Scientist: An arginine on one of the target's helices faces two aspartates of the starting binder. The target is an ATPase AAA-type core domain-containing protein from Protostomia, possibly just one domain of it.

Its sequence is: MLVLASNEPEQFDWAVNDRLDEMVQFNLPSLAERRRMTYLYFDTYILKSAERRRPIKIGPFDFEKKCEVLAQRTDGFSGREIAKLLAGCQASAYASEDGTLTEDMIDKKLRDALESHRKKVEWRAEEER

The starting helical minibinder is: SSSEFIELLAGMDDPELVELLEYAPDRAAEILREIGENGEEDEELEEELDSILDEIWIILIVIIRNREQ

Here is the predicted structure of the unmutated complex.
Amino acid sequence: MLVLASNEPEQFDWAVNDRLDEMVQFNLPSLAERRRMTYLYFDTYILKSAERRRPIKIGPFDFEKKCEVLAQRTDGFSGREIAKLLAGCQASAYASEDGTLTEDMIDKKLRDALESHRKKVEWRAEEER
Amino acid sequence: SSSEFIELLAGMDDPELVELLEYAPDRAAEILREIGENGEEDEELEEELDSILDEIWIILIVIIRNREQ
């Protein structure tokens, strides 16, 4: 258990995927849940990152308001899609020259996630014809 | 097995749950950066990413549910 998150992806292979497929179909995160997921992730792994292995600085923007915008704009997203968006923001900060997460980076990742989600919905609809 | 995983998490407190996510966010971010640089033709890496992303959101949901009590 202690190393599930970092070293043992096989432990969460198809069995976890079966459960998550079910949850995606029947239990998409609510607006309230998306607010809390977004805030918790950013607060723990981005804002308080100075105590972690790879510190991230925060550029000048209203962090709490941005989290609310992300939660409101991601209606219909699966939990996996939310996690990918949040980790993608973190990845953008790591790729930047000074390890800073800016509002523009977040906005870009949101746009990318919205486009990717839209394509999945369109592809699913085409297959149903 | 996924119900076993969720049941195990339900028995943990917030510090334990946050500690389980100590590395997963960083690993997911690393994979996302690598896919963007290398053209994402690594099926094993994408499978690892999907698994890690699932760990992240499931653990976040458990933490959120525990705090609502």

Colleague: That arginine is the target's Arg80, which meets the binder's third helix. Every structure and outcome here is computed, and none has been tested at the bench.

Scientist: What happens with Val18Tyr, Arg33Ile, Asp50Asn and Arg67Glu in the binder?

Colleague: Predicted binding is stronger, and this design becomes the parent sequence. Tyr18 reaches the target's Thr44, and Ile33 covers its Ala91 and Ala95, a nonpolar patch the arginine only grazed. Glu67 pairs with the target's Arg36, while the binder's Glu68 loses that pairing. Asn50 stays against the target's Arg80 without a salt bridge. No single edit can take the credit.

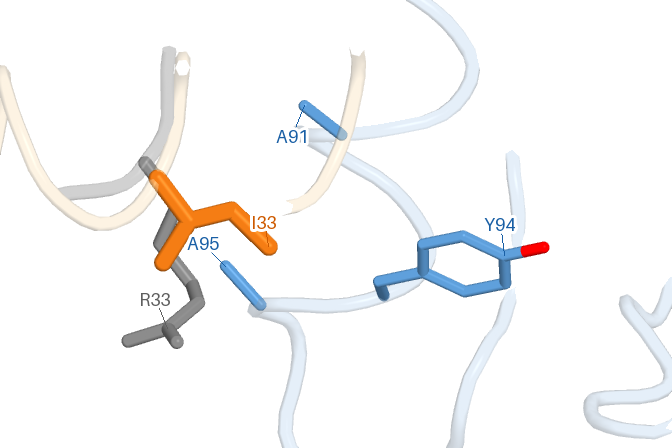
Arg33Ile beside the target's Ala91, Tyr94 and Ala95, with the old side chain gray, the new one orange and target residues blue. Here and below, any dashes link polar atoms that lie close in one sampled model; the text goes by what most predictions agree on, which may be fewer bonds.

Scientist: What about Ser3Arg, in the first helix?

Colleague: Computed binding is about level, so the parent sequence stays. The serine has no lasting contact, and the arginine only brushes the target's Asp21.

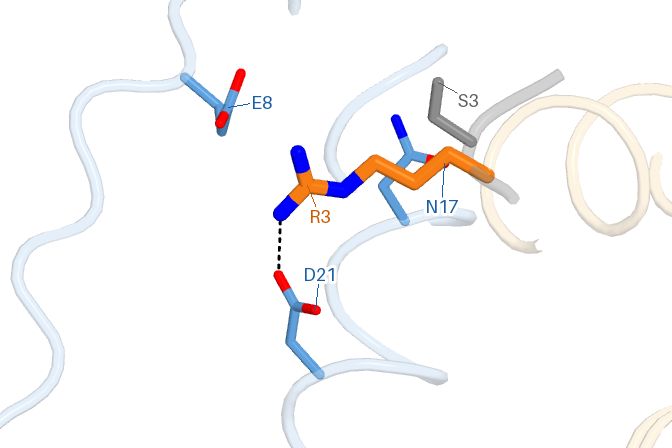
Ser3Arg near the target's Glu8, Asn17 and Asp21, with the old binder overlaid on the new pose.

Scientist: And Leu8Asn, Leu32Ile, Ile58Leu and Glu67Val?

Colleague: That design comes out behind in the prediction. Valine cannot keep the salt bridge to the target's Arg36, and Leu58 loses its Leu20, either of which may matter. Binder residue 32 trades the target's Lys84 for Ala91, while residue 8 stays out of contact.

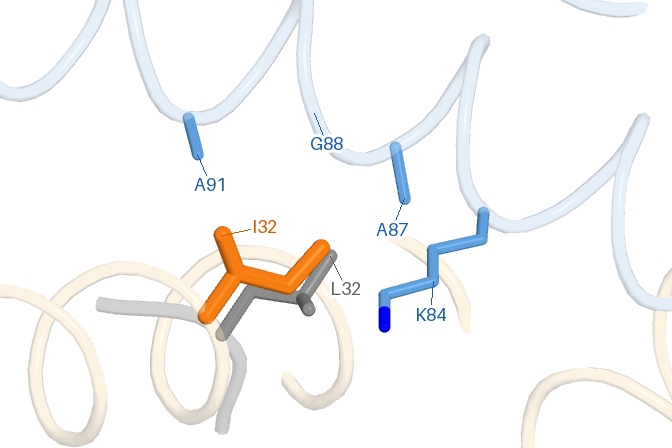
Leu32Ile with the target's Lys84, Ala87, Gly88 and Ala91.

Scientist: How do Ser1Thr, Leu21Ile, Pro25Leu and Asn50Leu fare?

Colleague: Predicted binding is much weaker. Binder residue 21 loses its backbone hydrogen bond to the target's Tyr45. Leu25 keeps proline's contacts with the target's Tyr41 and Tyr45 and adds Leu86, but its bulk may displace the second helix. Leu50 still lies against the target's Arg80, and Thr1 makes no contact.

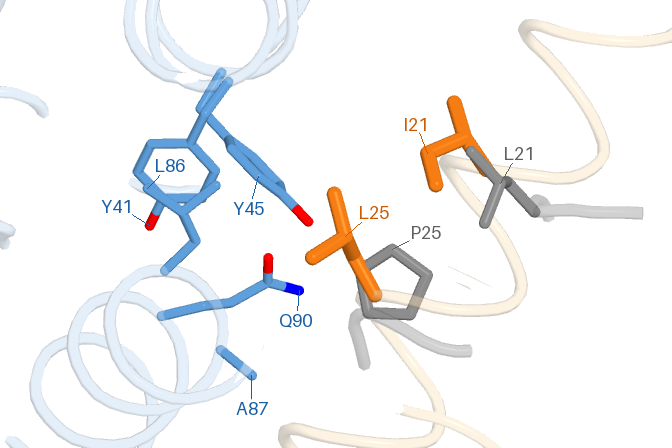
Pro25Leu and Leu21Ile near the target's Tyr41, Tyr45 and Leu86.

Scientist: Suppose the edits are Leu20Ile, Leu21Phe, Glu55Gly and Trp57His.

Colleague: Together they are expected to hurt. The binder's Trp57 spans the target's Val24, Gly79 and Arg80, whereas the smaller histidine keeps only Gly79 and picks up Met37. Glycine may also loosen the third helix. Phe21 preserves the backbone bond, and Ile20 scarcely reaches the target.

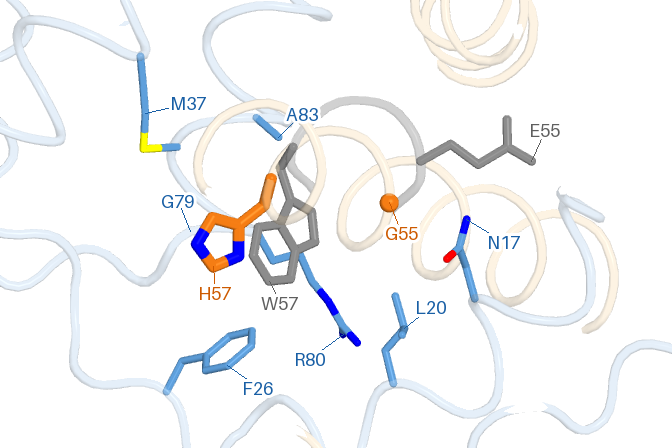
Trp57His and Glu55Gly with the target's Asn17, Met37, Gly79 and Arg80.

Scientist: What does Leu60Met do alone?

Colleague: It leaves predicted binding essentially unchanged. The flexible methionine settles against the target's Met37, Leu40 and Tyr41, which leucine only skims. The binder's Ile33 and Ile64 each lose a contact, perhaps cancelling the gain.

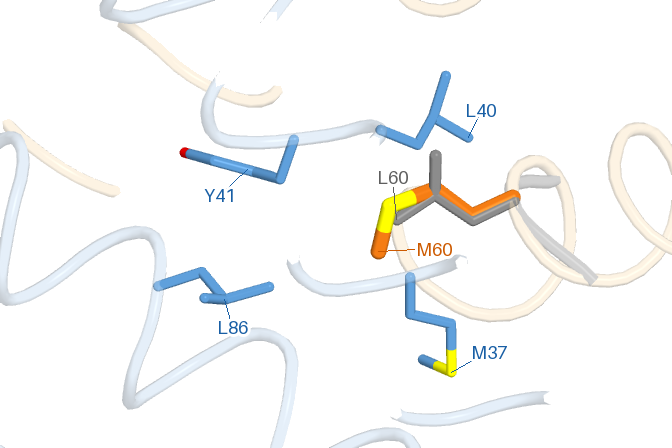
Leu60Met by the target's Met37, Leu40 and Tyr41, with the old binder overlaid on the new pose.

Scientist: Take Ser2Thr, Glu4Asp, Ile58Ala and Ile61Val.

Colleague: Computed binding goes down sharply. Binder residues 2 and 4 are out of contact before and after, so the shortened third-helix side chains are likelier causes. Ala58 no longer reaches the target's Leu20, and Val61 loses its Glu33 and Met37.

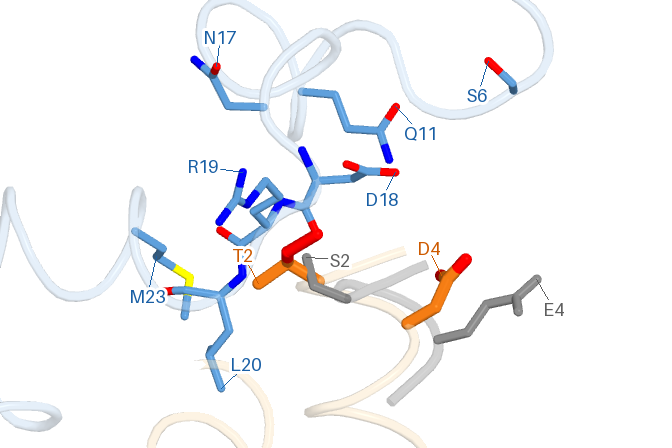
Ser2Thr and Glu4Asp with the target's Asn17, Asp18, Arg19 and Leu20.

Scientist: What of Leu8Pro, Leu21Arg, Tyr23Phe and Ile56Val?

Colleague: The design falls far behind in the prediction, with no reliable placement on the target and so no new contacts to read. Proline could break the first helix, and valine shortens a side chain that rests on the target's Tyr41 and Ala83.

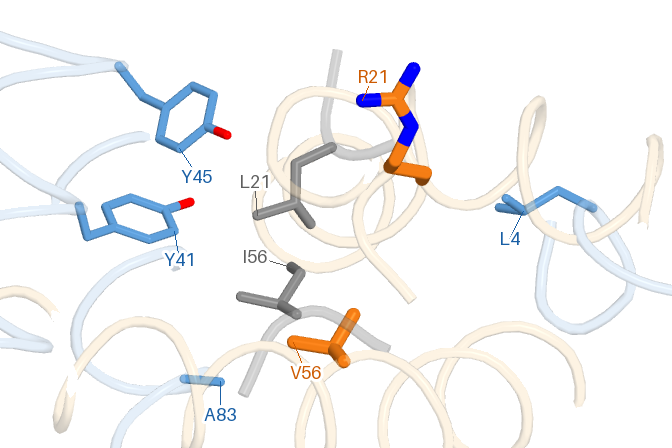
Ile56Val and Leu21Arg near the target's Tyr41, Tyr45 and Ala83, with the variant overlaid on the earlier pose.

Scientist: And Tyr18Asn, Glu22Met, Asp54Glu and Ile58Leu?

Colleague: Predicted binding is weaker. Asn18 gives up the target's Thr44, and binder residues 54 and 58 both leave its Leu20. Glu54 retains the salt bridge to the target's Arg80, and Met22 its backbone bond to Arg52, so lost packing seems the likelier cost.

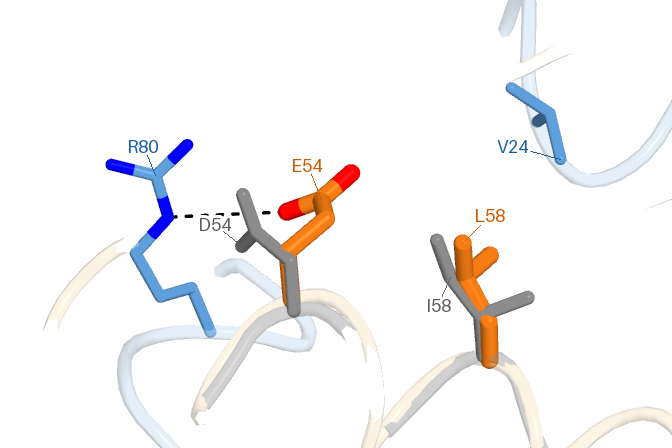
Asp54Glu and Ile58Leu by the target's Val24 and Arg80, with the old binder overlaid on the new pose.

Scientist: How about Ala29Tyr, Asn50Glu, Ile56Val and Ile61Lys?

Colleague: They are predicted to destabilize the complex severely, and no dependable pose emerges. In the parent sequence, Ala29 fits against the target's Gln90, Ala91 and Tyr94, where a ring may lack room. Lys61 also puts a charge where isoleucine meets the target's Met37. The blame cannot be divided.

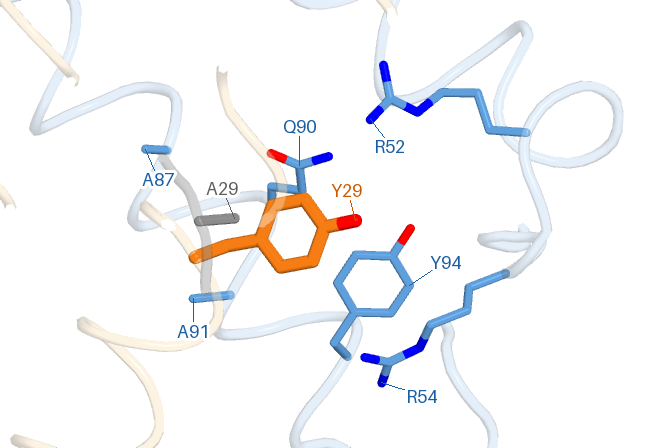
Ala29Tyr with the target's Gln90, Ala91 and Tyr94.

Scientist: Does Glu30Asp matter?

Colleague: Computed binding hardly moves. Aspartate forms a salt bridge with the target's Arg54, which glutamate only approaches. Water may compete for such a peripheral pair, leaving little gain.

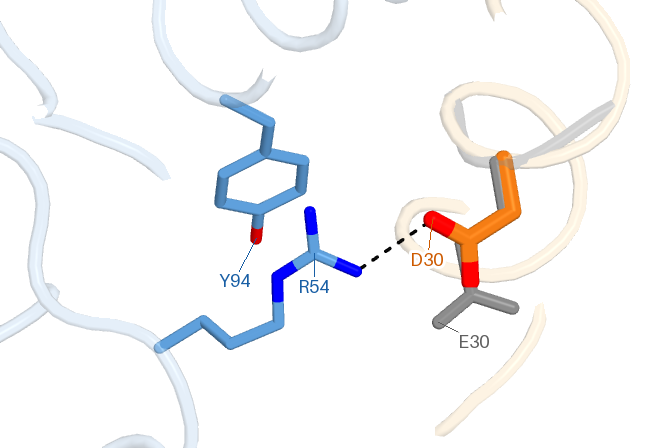
Glu30Asp near the target's Arg54 and Tyr94.

Scientist: What follows from Ile6Glu, Leu21Asn, Asp54Glu and Leu60Ile?

Colleague: Predicted binding is far weaker, with no trustworthy pose, so contacts cannot explain it. Two nonpolar binder residues turn polar, including Leu21 beside the target's Tyr45, which might disturb the fold or the interface.

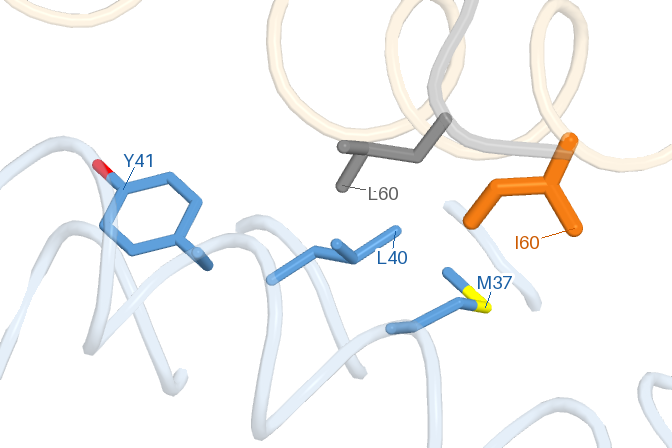
Leu60Ile by the target's Met37, Leu40 and Tyr41, with the variant overlaid on the earlier pose.

Scientist: And Ala29Arg by itself?

Colleague: It is expected to hurt. The arginine still touches the target's Ala91 and Tyr94 but brings positive charge near its Arg53. The binder's Asp26 also loses hydrogen bonds to the target's Gln90 and Tyr94. Along with the tyrosine design, this suggests the position needs a small residue.

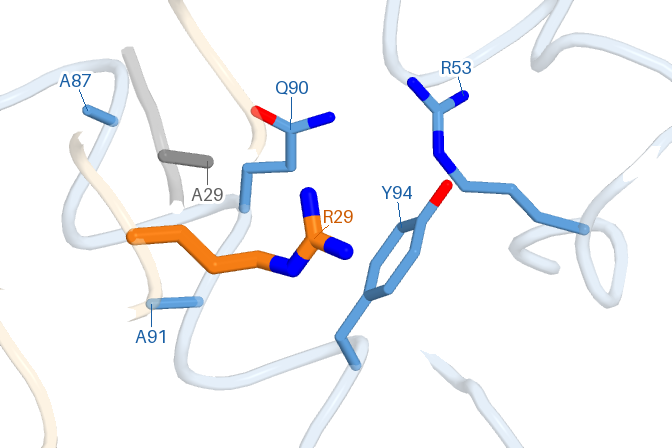
Ala29Arg among the target's Arg53, Gln90, Ala91 and Tyr94.

Scientist: Consider Glu22Lys, Tyr23Ser, Leu53Ile and Asp54Thr.

Colleague: Computed binding drops a long way. Neutral Thr54 loses the salt bridge to the target's Arg80, a plausible cause. Lys22 keeps its backbone bond but places a positive charge by the target's Arg52. Ile53 preserves leucine's contacts, and Ser23 loses only a glancing one.

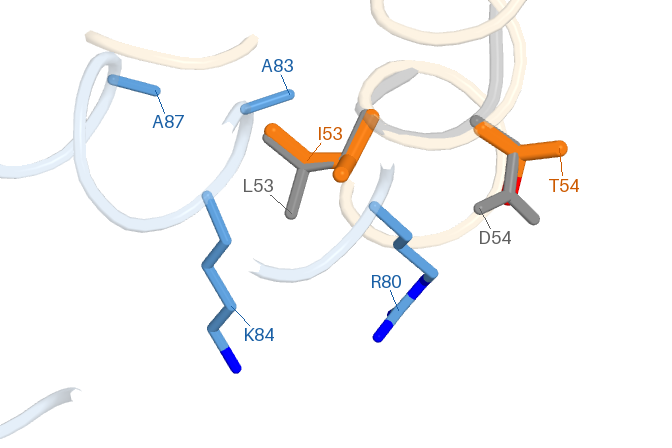
Leu53Ile and Asp54Thr by the target's Arg80, Ala83 and Lys84, with the old binder overlaid on the new pose.

Scientist: What if Glu22Lys comes with Ala24Gly, Glu55Arg and Leu60Glu?

Colleague: This design comes out behind in the prediction. Glu60 sets a charge against the target's greasy Leu40, probably a poor match, and Lys22 loses the backbone bond to its Arg52. Gly24 and Arg55 make no lasting contact.

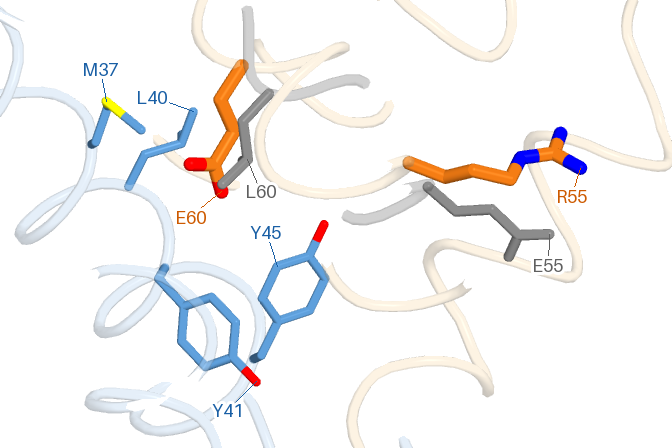
Glu55Arg and Leu60Glu with the target's Met37, Leu40 and Tyr41, with the old binder overlaid on the new pose.

Scientist: How does Ile33Leu compare?

Colleague: It ties with the parent sequence in the prediction and is not kept. Leucine covers the target's Ala91 and Ala95, as isoleucine does, and adds Tyr94. Either nonpolar shape seems to suit this patch.

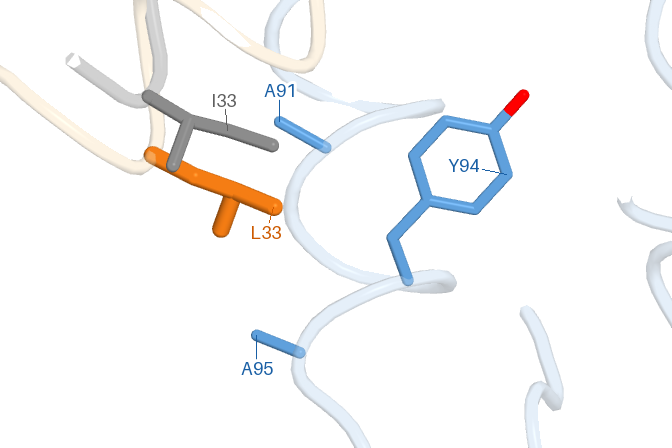
Ile33Leu against the target's Ala91, Tyr94 and Ala95.

Scientist: What does Pro25Gly do?

Colleague: Predicted binding is stronger, and this design becomes the parent sequence. Proline rests on the target's Tyr41 and Tyr45, while glycine makes a backbone hydrogen bond to Tyr45, as the binder's Glu22 now does too. Glycine has the backbone NH that proline lacks and no side chain, which may let the helix nestle closer. That would also fit the poor showing of the design with leucine here.

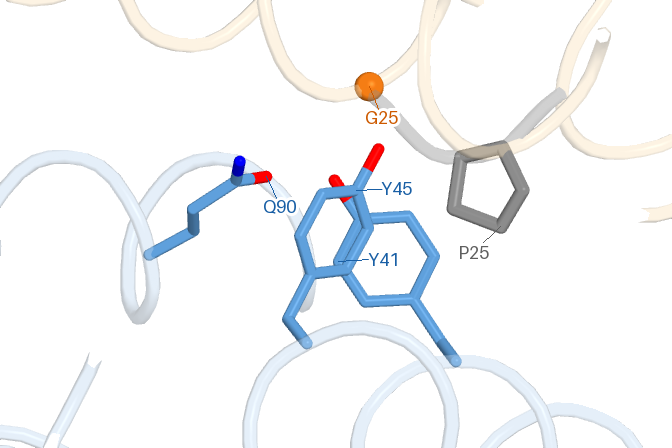
Pro25Gly by the target's Tyr41, Tyr45 and Gln90.

Scientist: From there, what about Ser3Arg, Leu8Met, Leu53Ala and Ile61Met?

Colleague: Computed binding holds steady, and the parent sequence stays. Met61 keeps the target's Glu33 and Met37. Ala53 loses the target's Arg80 and Ala83, but the binder's Leu49 and Asn50 gain contacts with Lys84, possibly compensating. Arg3 and Met8 contribute little or no contact.

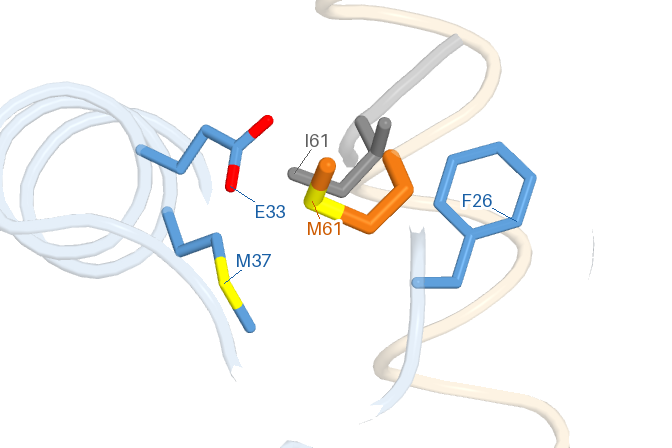
Ile61Met with the target's Phe26, Glu33 and Met37.

Scientist: And Leu60Met on this parent sequence?

Colleague: It is expected neither to help nor to hurt. Methionine adds the target's Tyr41 to leucine's contacts with Met37 and Leu40, while the binder's Ile64 loses Leu40.

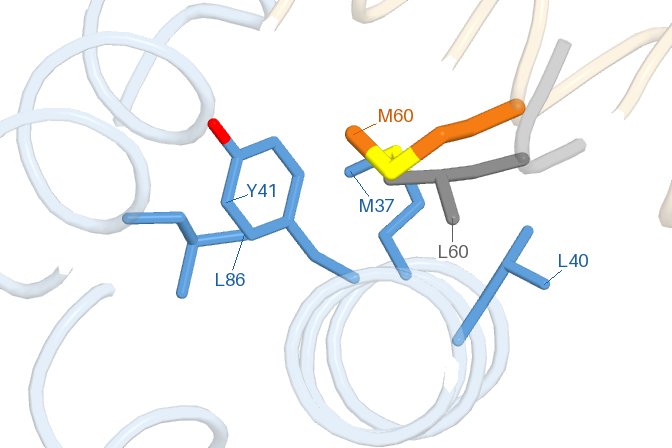
Leu60Met beside the target's Met37, Leu40, Tyr41 and Leu86.

Scientist: Which design is best overall?

Colleague: The one carrying Val18Tyr, Pro25Gly, Arg33Ile, Asp50Asn and Arg67Glu. Its predicted binding is far stronger than the start's, and its modelled interface is confident.

Its sequence is: SSSEFIELLAGMDDPELYELLEYAGDRAAEILIEIGENGEEDEELEEELNSILDEIWIILIVIIRNEEQ

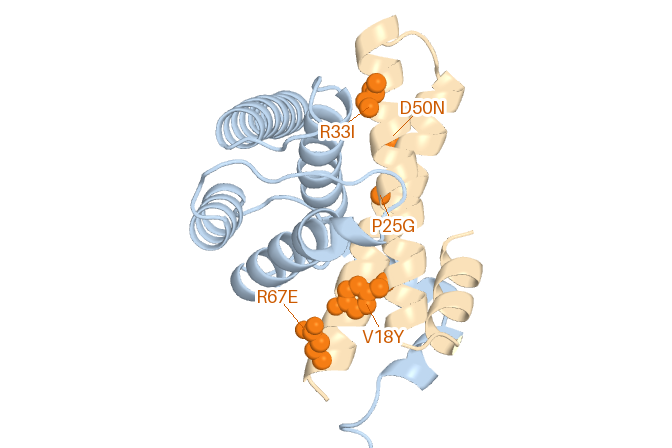
The final complex, with the target pale blue, the binder pale orange and side chains that differ from the start as orange spheres.

Scientist: So what does this target want from a binder?

Colleague: On the binder's second helix, the predictions favor glycine at 25, with nearby backbone bonding to the target's Tyr45. They also favor a small Ala29 against the target's Gln90, Ala91 and Tyr94, Asp26 hydrogen bonding alongside, and isoleucine or leucine at 33. These preferences at 25, 29 and 33 rest on single edits.

On the third helix, the evidence comes mostly from grouped edits. The predictions favor acids at 54 and 67 for the target's Arg80 and Arg36, tryptophan at 57, and sizeable nonpolar side chains at 56, 58, 60 and 61, facing the target's Tyr41, Val24, Leu40 and Met37. They disfavor bulk at 29, positive charge near the target's Arg52 and Arg53, and shrinking or charging that nonpolar stretch.